Scientist: Which surface does this nanobody cover on its target, a DUF1572 domain-containing protein from Paenibacillus?

Target sequence: MDFSMREFKIISKHRMNDQYLVKLRACVEVLDEQVLWQVGEAETNSMGGIVNHIMVHVRRNAAKLIDPTITYKQGMEDSFIPSVQDKVQLMVEVEEAFSSFCAALDNTGAIDMYNVYHVVEHTAYHLGQIIDRVQRLANYRFQFVQTGLNEKTLRAIVQQSLNTSGK

Starting nanobody: EVQLLESGGGEVQPGGSLRLSCAASGFTFSNATLSWYRQAPGKQREWVSTIYRNGGTDYAESVKGRFTISRDNAKNTLYLQMSSLRAEDTAVYYCAAFEYDEDDTKLRFYWGQGTLVTVKP

Predicted starting complex, target first:
């Protein structure tokens, strides 16, 4: 039980930090400021809005991992309206949120596996929306697999972290 | 200028007791979740116990029933009462504070320098 939970935490941390964050950063980097915040006619949220939504979700769940008694007001998670519409500042907030989530995983002994799994799934879902839209709107194709953002590389990183934790 | 200053470490016989203290300054103590961690030589830091802002507590299974975490918000001090100490409790013990912003969304992490607890054979 304890070793299975440790493995789950390490997998989750590296999937978020070494796959999803890296891909999310790549998506934002290739977009002009105007394209990032633009809302298309067939779309309900800008890409920047979706990125902000990921950030808020990750940040809140990092806080809840440390203190599970935290509750948030109804409807706060439904907002895609960012407090900052600036590409550089958005990414500063994103990097800090993901860092806090990884730090929370490293520094909690009791975790809600459901909560962690939900963060990972929520991030993946919205990242997929962003990747698809970036490739269409920016006429750009990511080479993630070729640059090492694949399951083989992730598994190697996880295994290395598991070996280091055992020492 | 945040400070977390641990004290109360020392040498103790198996089955003995110690009380650790962590004096805090430079942040809003009552708005922080507080924890003790420990790191034995050659091992990774491990979580020991947490006390939440509402006074609720959680403990690692290895210390449950032997250690008691408490906080005094008036004195900005976190405590760890350790009893029935064992050789495996030998470690440097660290105080940590996780301060929340107004919306309970952002965390600031603060760490003490640690205090050594040695349980002699």
């Amino acid at each position: 039980m304890d070793f299975s939970m440790r493995e789950f935490k390490i997998i989750s941390k590296h999937r978020m930090n070494d796959q999803y964050l890296v891909k999310l950063r790549a998506c934002v980097e290739v977009l002009d400021e105007q394209v990032l915040w633009q809302v298309g006619e067939a779309e309900t949220n800008s890409m920047g809005g979706i990125v902000n939504h990921i950030m808020v979700h990750v940040r809140r769940n990092a806080a809840k991992l440390i203190d599970p008694t935290i509750t948030y007001k109804q409807g706060m998670e439904d907002s895609f309206i960012p407090s900052v519409q600036d590409k550089v500042q958005l990414m500063v907030e994103v990097e800090e949120a993901f860092s806090s989530f990884c730090a929370a995983l490293d520094n909690t002994g009791a975790i809600d596996m459901y909560n962690v799994y939900h963060v990972v799934e929520h991030t993946a879902y919205h990242l997929g929306q962003i990747i698809d839209r970036v490739q269409r709107l920016a006429n750009y194709r990511f080479q993630f697999v070729q640059t090492g953002l694949n399951e083989k590389t992730l598994r190697a990183i996880v295994q290395q972290s598991l070996n280091t934790s055992g020492k | 200028e945040v400070q977390l200053l641990e004290s109360g470490g020392g040498e103790v016989q198996p089955g003995g007791s110690l009380r650790l203290s962590c004096a805090a300054s430079g942040f809003t103590f009552s708005n922080a979740t507080l924890s003790w961690y420990r790191q034995a030589p050659g091992k990774q830091r491990e979580w020991v116990s947490t006390i939440y802002r509402n006074g609720g507590t959680d403990y690692a299974e290895s210390v449950k029933g032997r250690f008691t975490i408490s906080r005094d918000n008036a004195k900005n001090t976190l405590y760890l009462q350790m009893s029935s100490l064992r050789a495996e409790d030998t470690a440097v013990y660290y105080c940590a504070a996780f301060e929340y912003d107004e919306d309970d969304t952002k965390l600031r992490f603060y760490w003490g320098q640690g205090t050594l607890v040695t349980v002699k054979p």

Colleague: It covers a patch of helices and adjoining loops, where small hydrophobic side chains lie beside charged ones. All structures and binding effects here are computed, and only experiments could confirm them. Numbering runs sequentially along each chain, without an antibody scheme.

Scientist: With the start as our working design, what does Y52R do in CDR2?

Colleague: Tyr52 rests against the target's Asp67 and Pro68. Replacing it gives a large predicted loss. No reliable pose emerges, so I can only infer that the ring's packing matters.

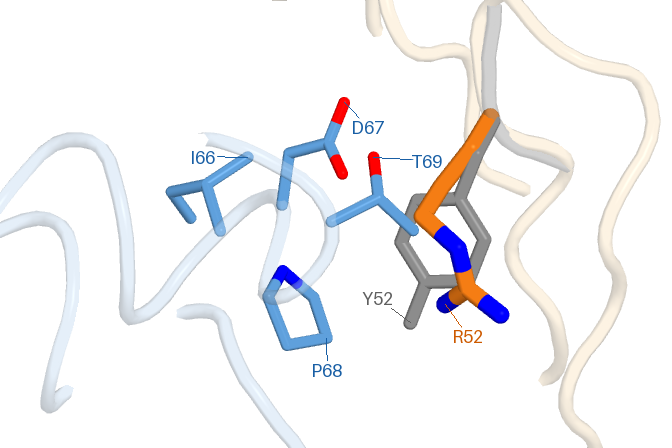
Y52R laid onto the earlier pose, with the old side chain gray, the new one orange, and target Ile66, Asp67, Pro68 and Thr69 blue. In every panel, a dashed line is a polar contact in that particular model; the text counts only contacts that most of the models share.

Scientist: And D104E, in CDR3?

Colleague: Asp104 touches target Ile70, and its backbone hydrogen-bonds to target Tyr72. Predicted affinity is essentially unchanged, so aspartate stays. Glutamate makes no lasting contact, suggesting those interactions are dispensable here.

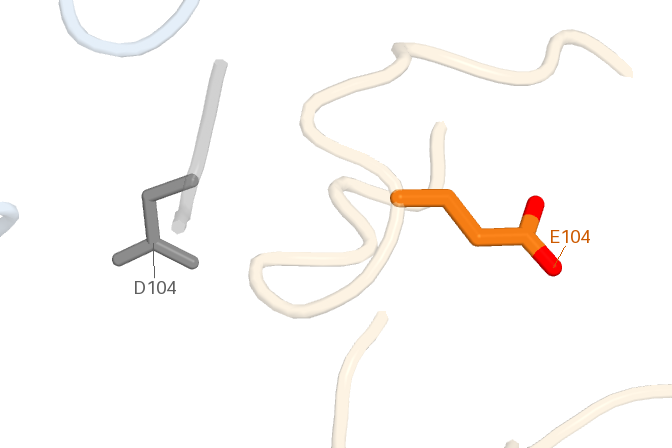
D104E, with the old binder laid onto the new pose and no target residue near enough to draw.

Scientist: What about T33N in CDR1?

Colleague: Thr33 contacts target Ile66 and hydrogen-bonds to target Asp67. The mutation is expected to reduce affinity sharply. The pose is uncertain, but the more polar asparagine may suit Ile66 poorly.

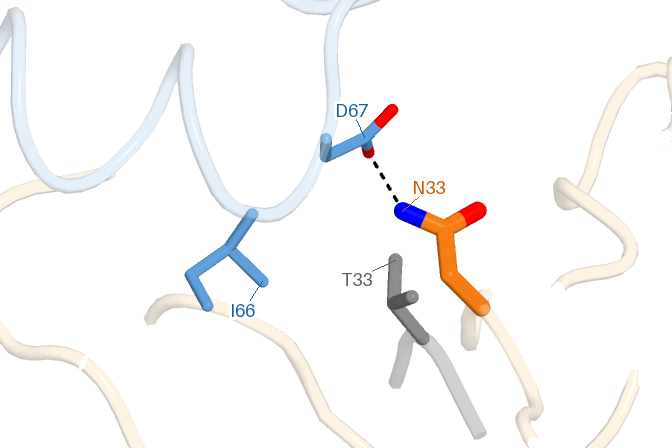
T33N beside target Ile66 and Asp67.

Scientist: How does K106Y fare in CDR3?

Colleague: Lys106 forms a salt bridge with target Glu93 while lying against the similarly charged target Arg59. Tyrosine is predicted to weaken binding. This variant cannot be placed confidently, though losing the charge that pairs with Glu93 is a plausible cause.

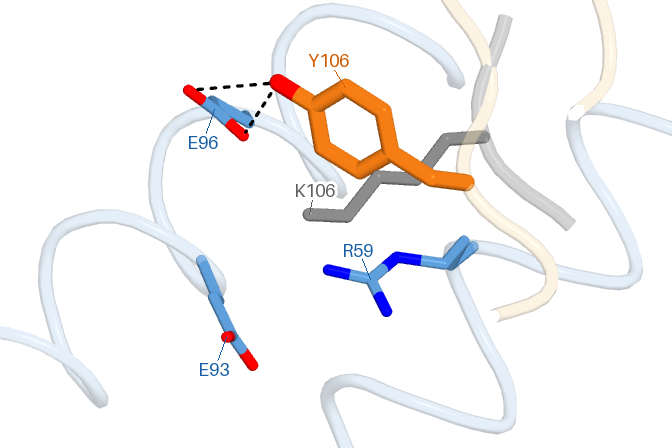
K106Y with target Arg59, Glu93 and Glu96.

Scientist: What happens with Y52K?

Colleague: Taking the ring off target Asp67 and Pro68 again brings a large predicted loss, with no dependable pose. A positive charge near Asp67 apparently cannot substitute for it.

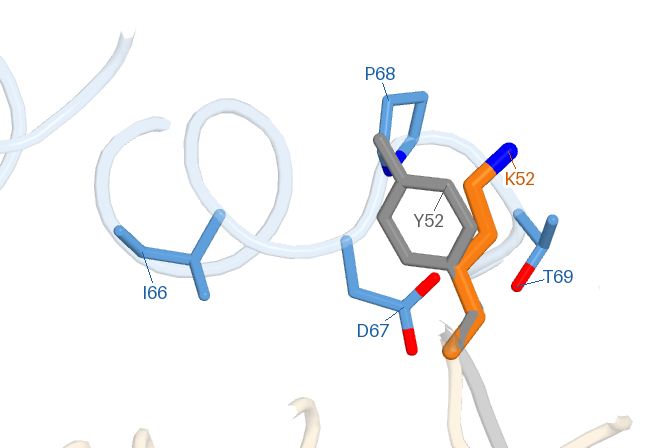
Y52K near target Ile66, Asp67, Pro68 and Thr69.

Scientist: And F98V, in CDR3?

Colleague: Phe98 sits against target Ile66. Valine gives a predicted gain and enters the working design. It still touches Ile66, which binder Tyr100 now reaches too, and binder Tyr37 gains a hydrogen bond to the target's Thr108 backbone, although some other contacts disappear. The smaller side chain may let its neighbours settle differently.

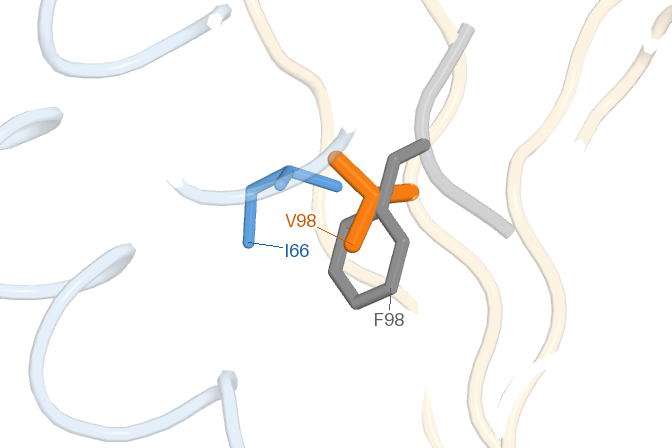
F98V beside target Ile66.

Scientist: On that background, what does L107H do?

Colleague: Leu107 in CDR3 covers target Ala62 and Ala63. Histidine is predicted to weaken binding greatly. It touches target Ile66 instead, and its polar ring probably matches the alanines' methyl groups poorly.

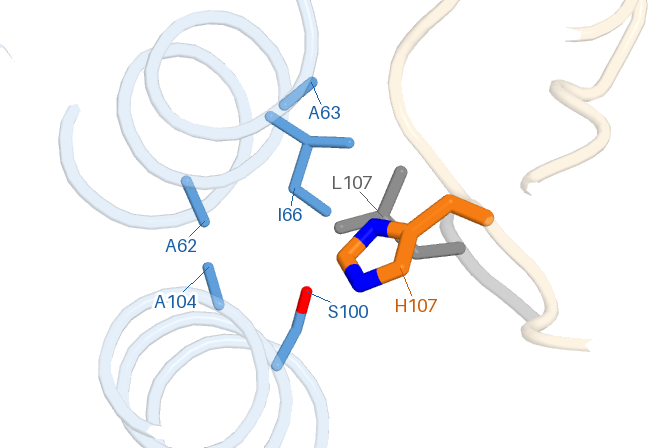
L107H among target Ala62, Ala63, Ile66, Ser100 and Ala104.

Scientist: What about K106R?

Colleague: The lysine pairs with target Glu93, next to target Arg59. Arginine is expected to enhance affinity and joins F98V in the working design. It keeps both contacts, while elsewhere binder Gln44 gains a hydrogen bond to the target's Ser165 backbone, amid other shifts. Its longer reach and broader charged group may serve the salt bridge better.

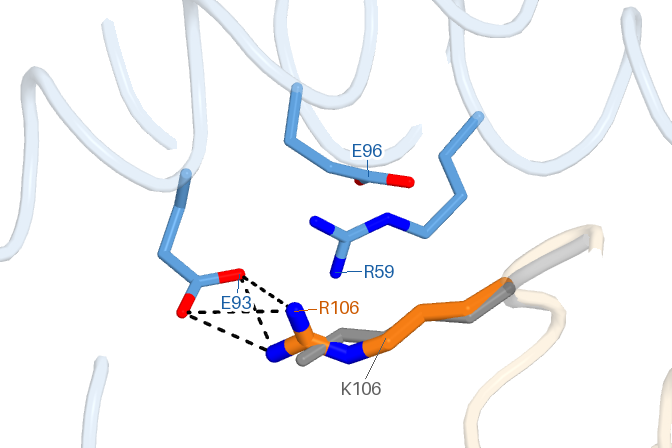
K106R with target Arg59, Glu93 and Glu96.

Scientist: How does Y52M compare with that design?

Colleague: Tyr52 now lies against target Ile66, Asp67 and Pro68. The predicted loss is large. Methionine only grazes them, suggesting that a flexible hydrophobic chain cannot reproduce a flat ring's fit.

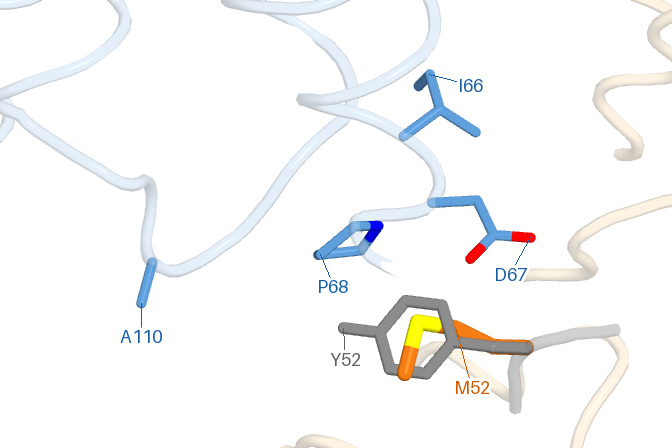
Y52M near target Ile66, Asp67, Pro68 and Ala110.

Scientist: And Y52R in this newer background?

Colleague: It replaces the same tyrosine contacts and is expected to reduce affinity, though less severely than before. Arginine just brushes target Ile66 and Pro68, again pointing to lost packing.

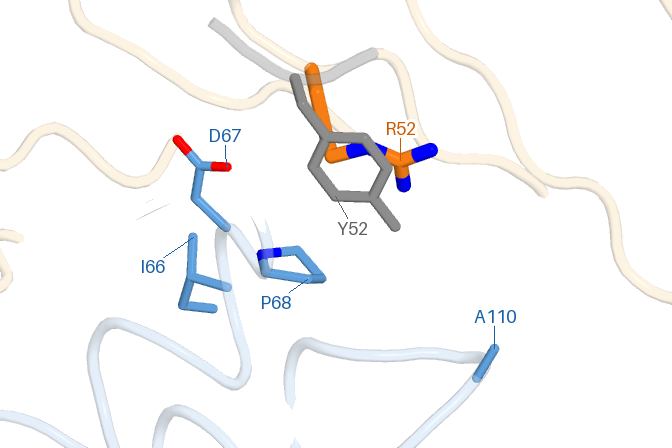
Y52R near target Ile66, Asp67, Pro68 and Ala110.

Scientist: What does F109I do in CDR3?

Colleague: Phe109 spans the target's Ala103, Ala104 and Asn107. Isoleucine is predicted to weaken binding substantially. Only the Asn107 contact survives, so the ring's reach seems necessary to cover the alanines.

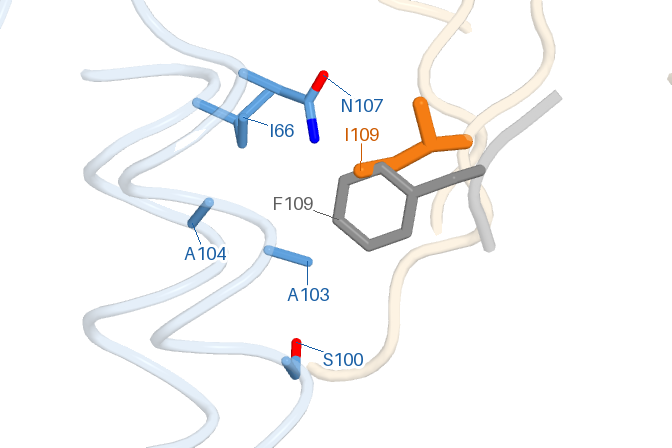
F109I with target Ile66, Ser100, Ala103, Ala104 and Asn107.

Scientist: And L107N?

Colleague: The binder's Leu107 currently touches target Ala62, Ala63 and Ile66. A large predicted loss follows. The pose is unresolved, but an amide would probably be costly to bury on this nonpolar patch.

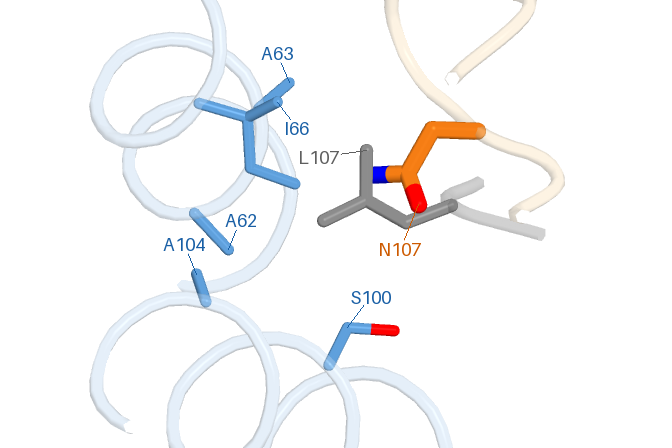
L107N among target Ala62, Ala63, Ile66, Ser100 and Ala104.

Scientist: What about L107K?

Colleague: This removes leucine from the same three residues and is expected to reduce affinity steeply. With no trustworthy pose, I can only suggest that the patch offers a buried charge no partner.

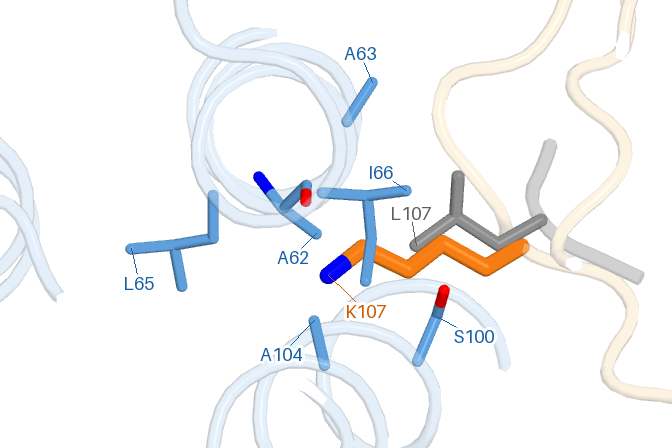
L107K laid onto the earlier pose, with target Ala62, Ala63, Leu65, Ile66, Ser100 and Ala104.

Scientist: How does Y100L fare in CDR3?

Colleague: Tyr100 hydrogen-bonds to target Asp67 and leans on it and target Ile70. Leucine brings a large predicted gain, so the working design becomes F98V/K106R/Y100L. It only skims target Ala63, Ile66, Asp67 and Ile70, so its own contacts don't explain the result. Reduced bulk may help other residues settle: binder Asp104 regains contacts with target Ile70 and Tyr72, and binder Tyr37 with the target's Thr108 backbone.

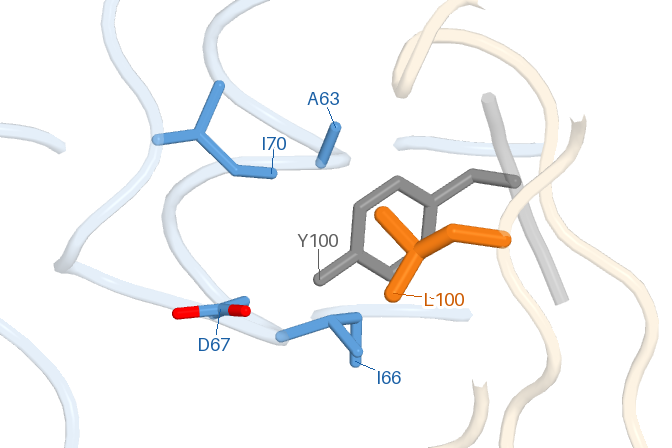
Y100L with target Ala63, Ile66, Asp67 and Ile70.

Scientist: What does D58I do in CDR2?

Colleague: Asp58 touches target Ala110. Predicted binding stays about level, and the mutation is not kept. Isoleucine hardly reaches Ala110, so its added hydrophobic surface probably goes unused.

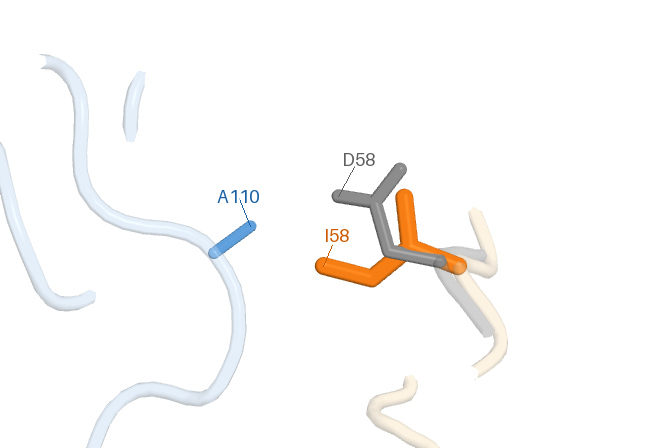
D58I beside target Ala110.

Scientist: And F109L?

Colleague: Phe109 still covers target Ala103, Ala104 and Asn107. Here the predicted loss is large. Like isoleucine, leucine holds only Asn107, and binder Trp111 also loses its hydrogen bond to that residue. Hydrophobicity alone appears insufficient.

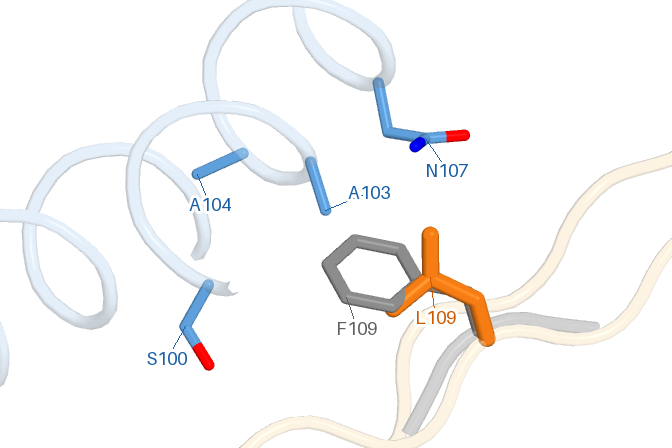
F109L with target Ser100, Ala103, Ala104 and Asn107.

Scientist: What about T33V?

Colleague: Thr33 now rests on target Ile66 and hydrogen-bonds to its backbone. Expected affinity barely moves, so threonine remains. Valine contacts target Ile66 and Asp67. Considering asparagine too, the compact branched shape seems to matter more than the hydroxyl.

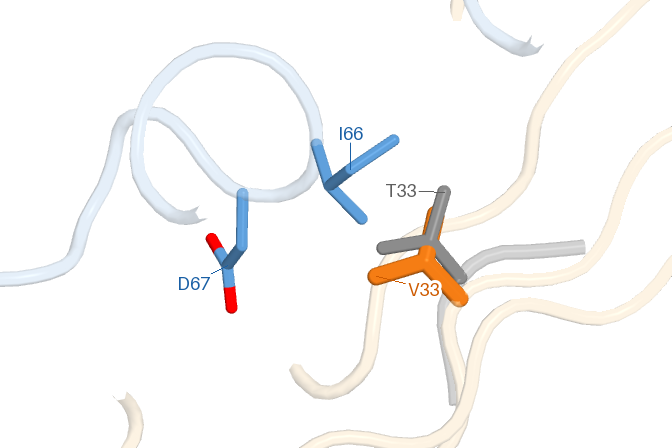
T33V beside target Ile66 and Asp67.

Scientist: Which design ranks highest overall?

Colleague: F98V/Y100L/K106R, with a large predicted gain over the start and a confidently modelled interface.

Its sequence: EVQLLESGGGEVQPGGSLRLSCAASGFTFSNATLSWYRQAPGKQREWVSTIYRNGGTDYAESVKGRFTISRDNAKNTLYLQMSSLRAEDTAVYYCAAVELDEDDTRLRFYWGQGTLVTVKP

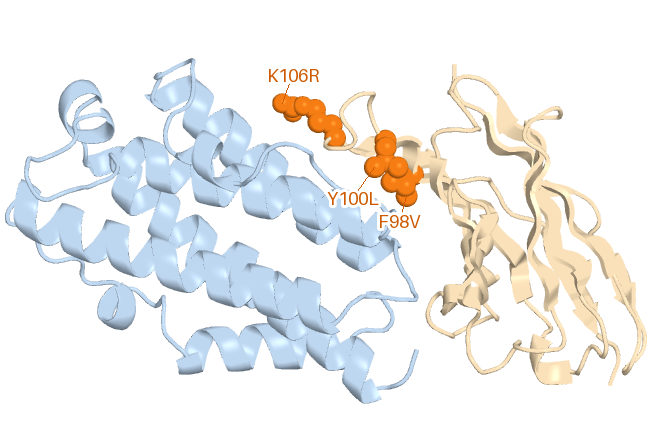
The whole final complex, with the target pale blue, the binder pale orange and the side chains changed by F98V/Y100L/K106R as orange spheres.

Scientist: So what does this target want from a binder?

Colleague: The predictions favor well-fitted hydrophobic cover: binder Leu107 over target Ala62, Ala63 and Ile66, binder Phe109 over target Ala103 and Ala104, and binder Tyr52 against target Pro68. At binder positions 98 and 100, they prefer smaller aliphatic side chains to aromatic ones.

Around that core, binder Arg106 pairs with target Glu93 and Glu96, and binder Arg53 with target Asp67. The binder's framework residues Tyr37 and Trp111 hydrogen-bond to target Asn107, though no variant tests them or Arg53.

Binder position 33 accepts threonine or valine. The predictions argue against asparagine there, polar or charged side chains at binder position 107, tyrosine in place of the positive charge at 106, and giving up the aromatic rings at 52 and 109.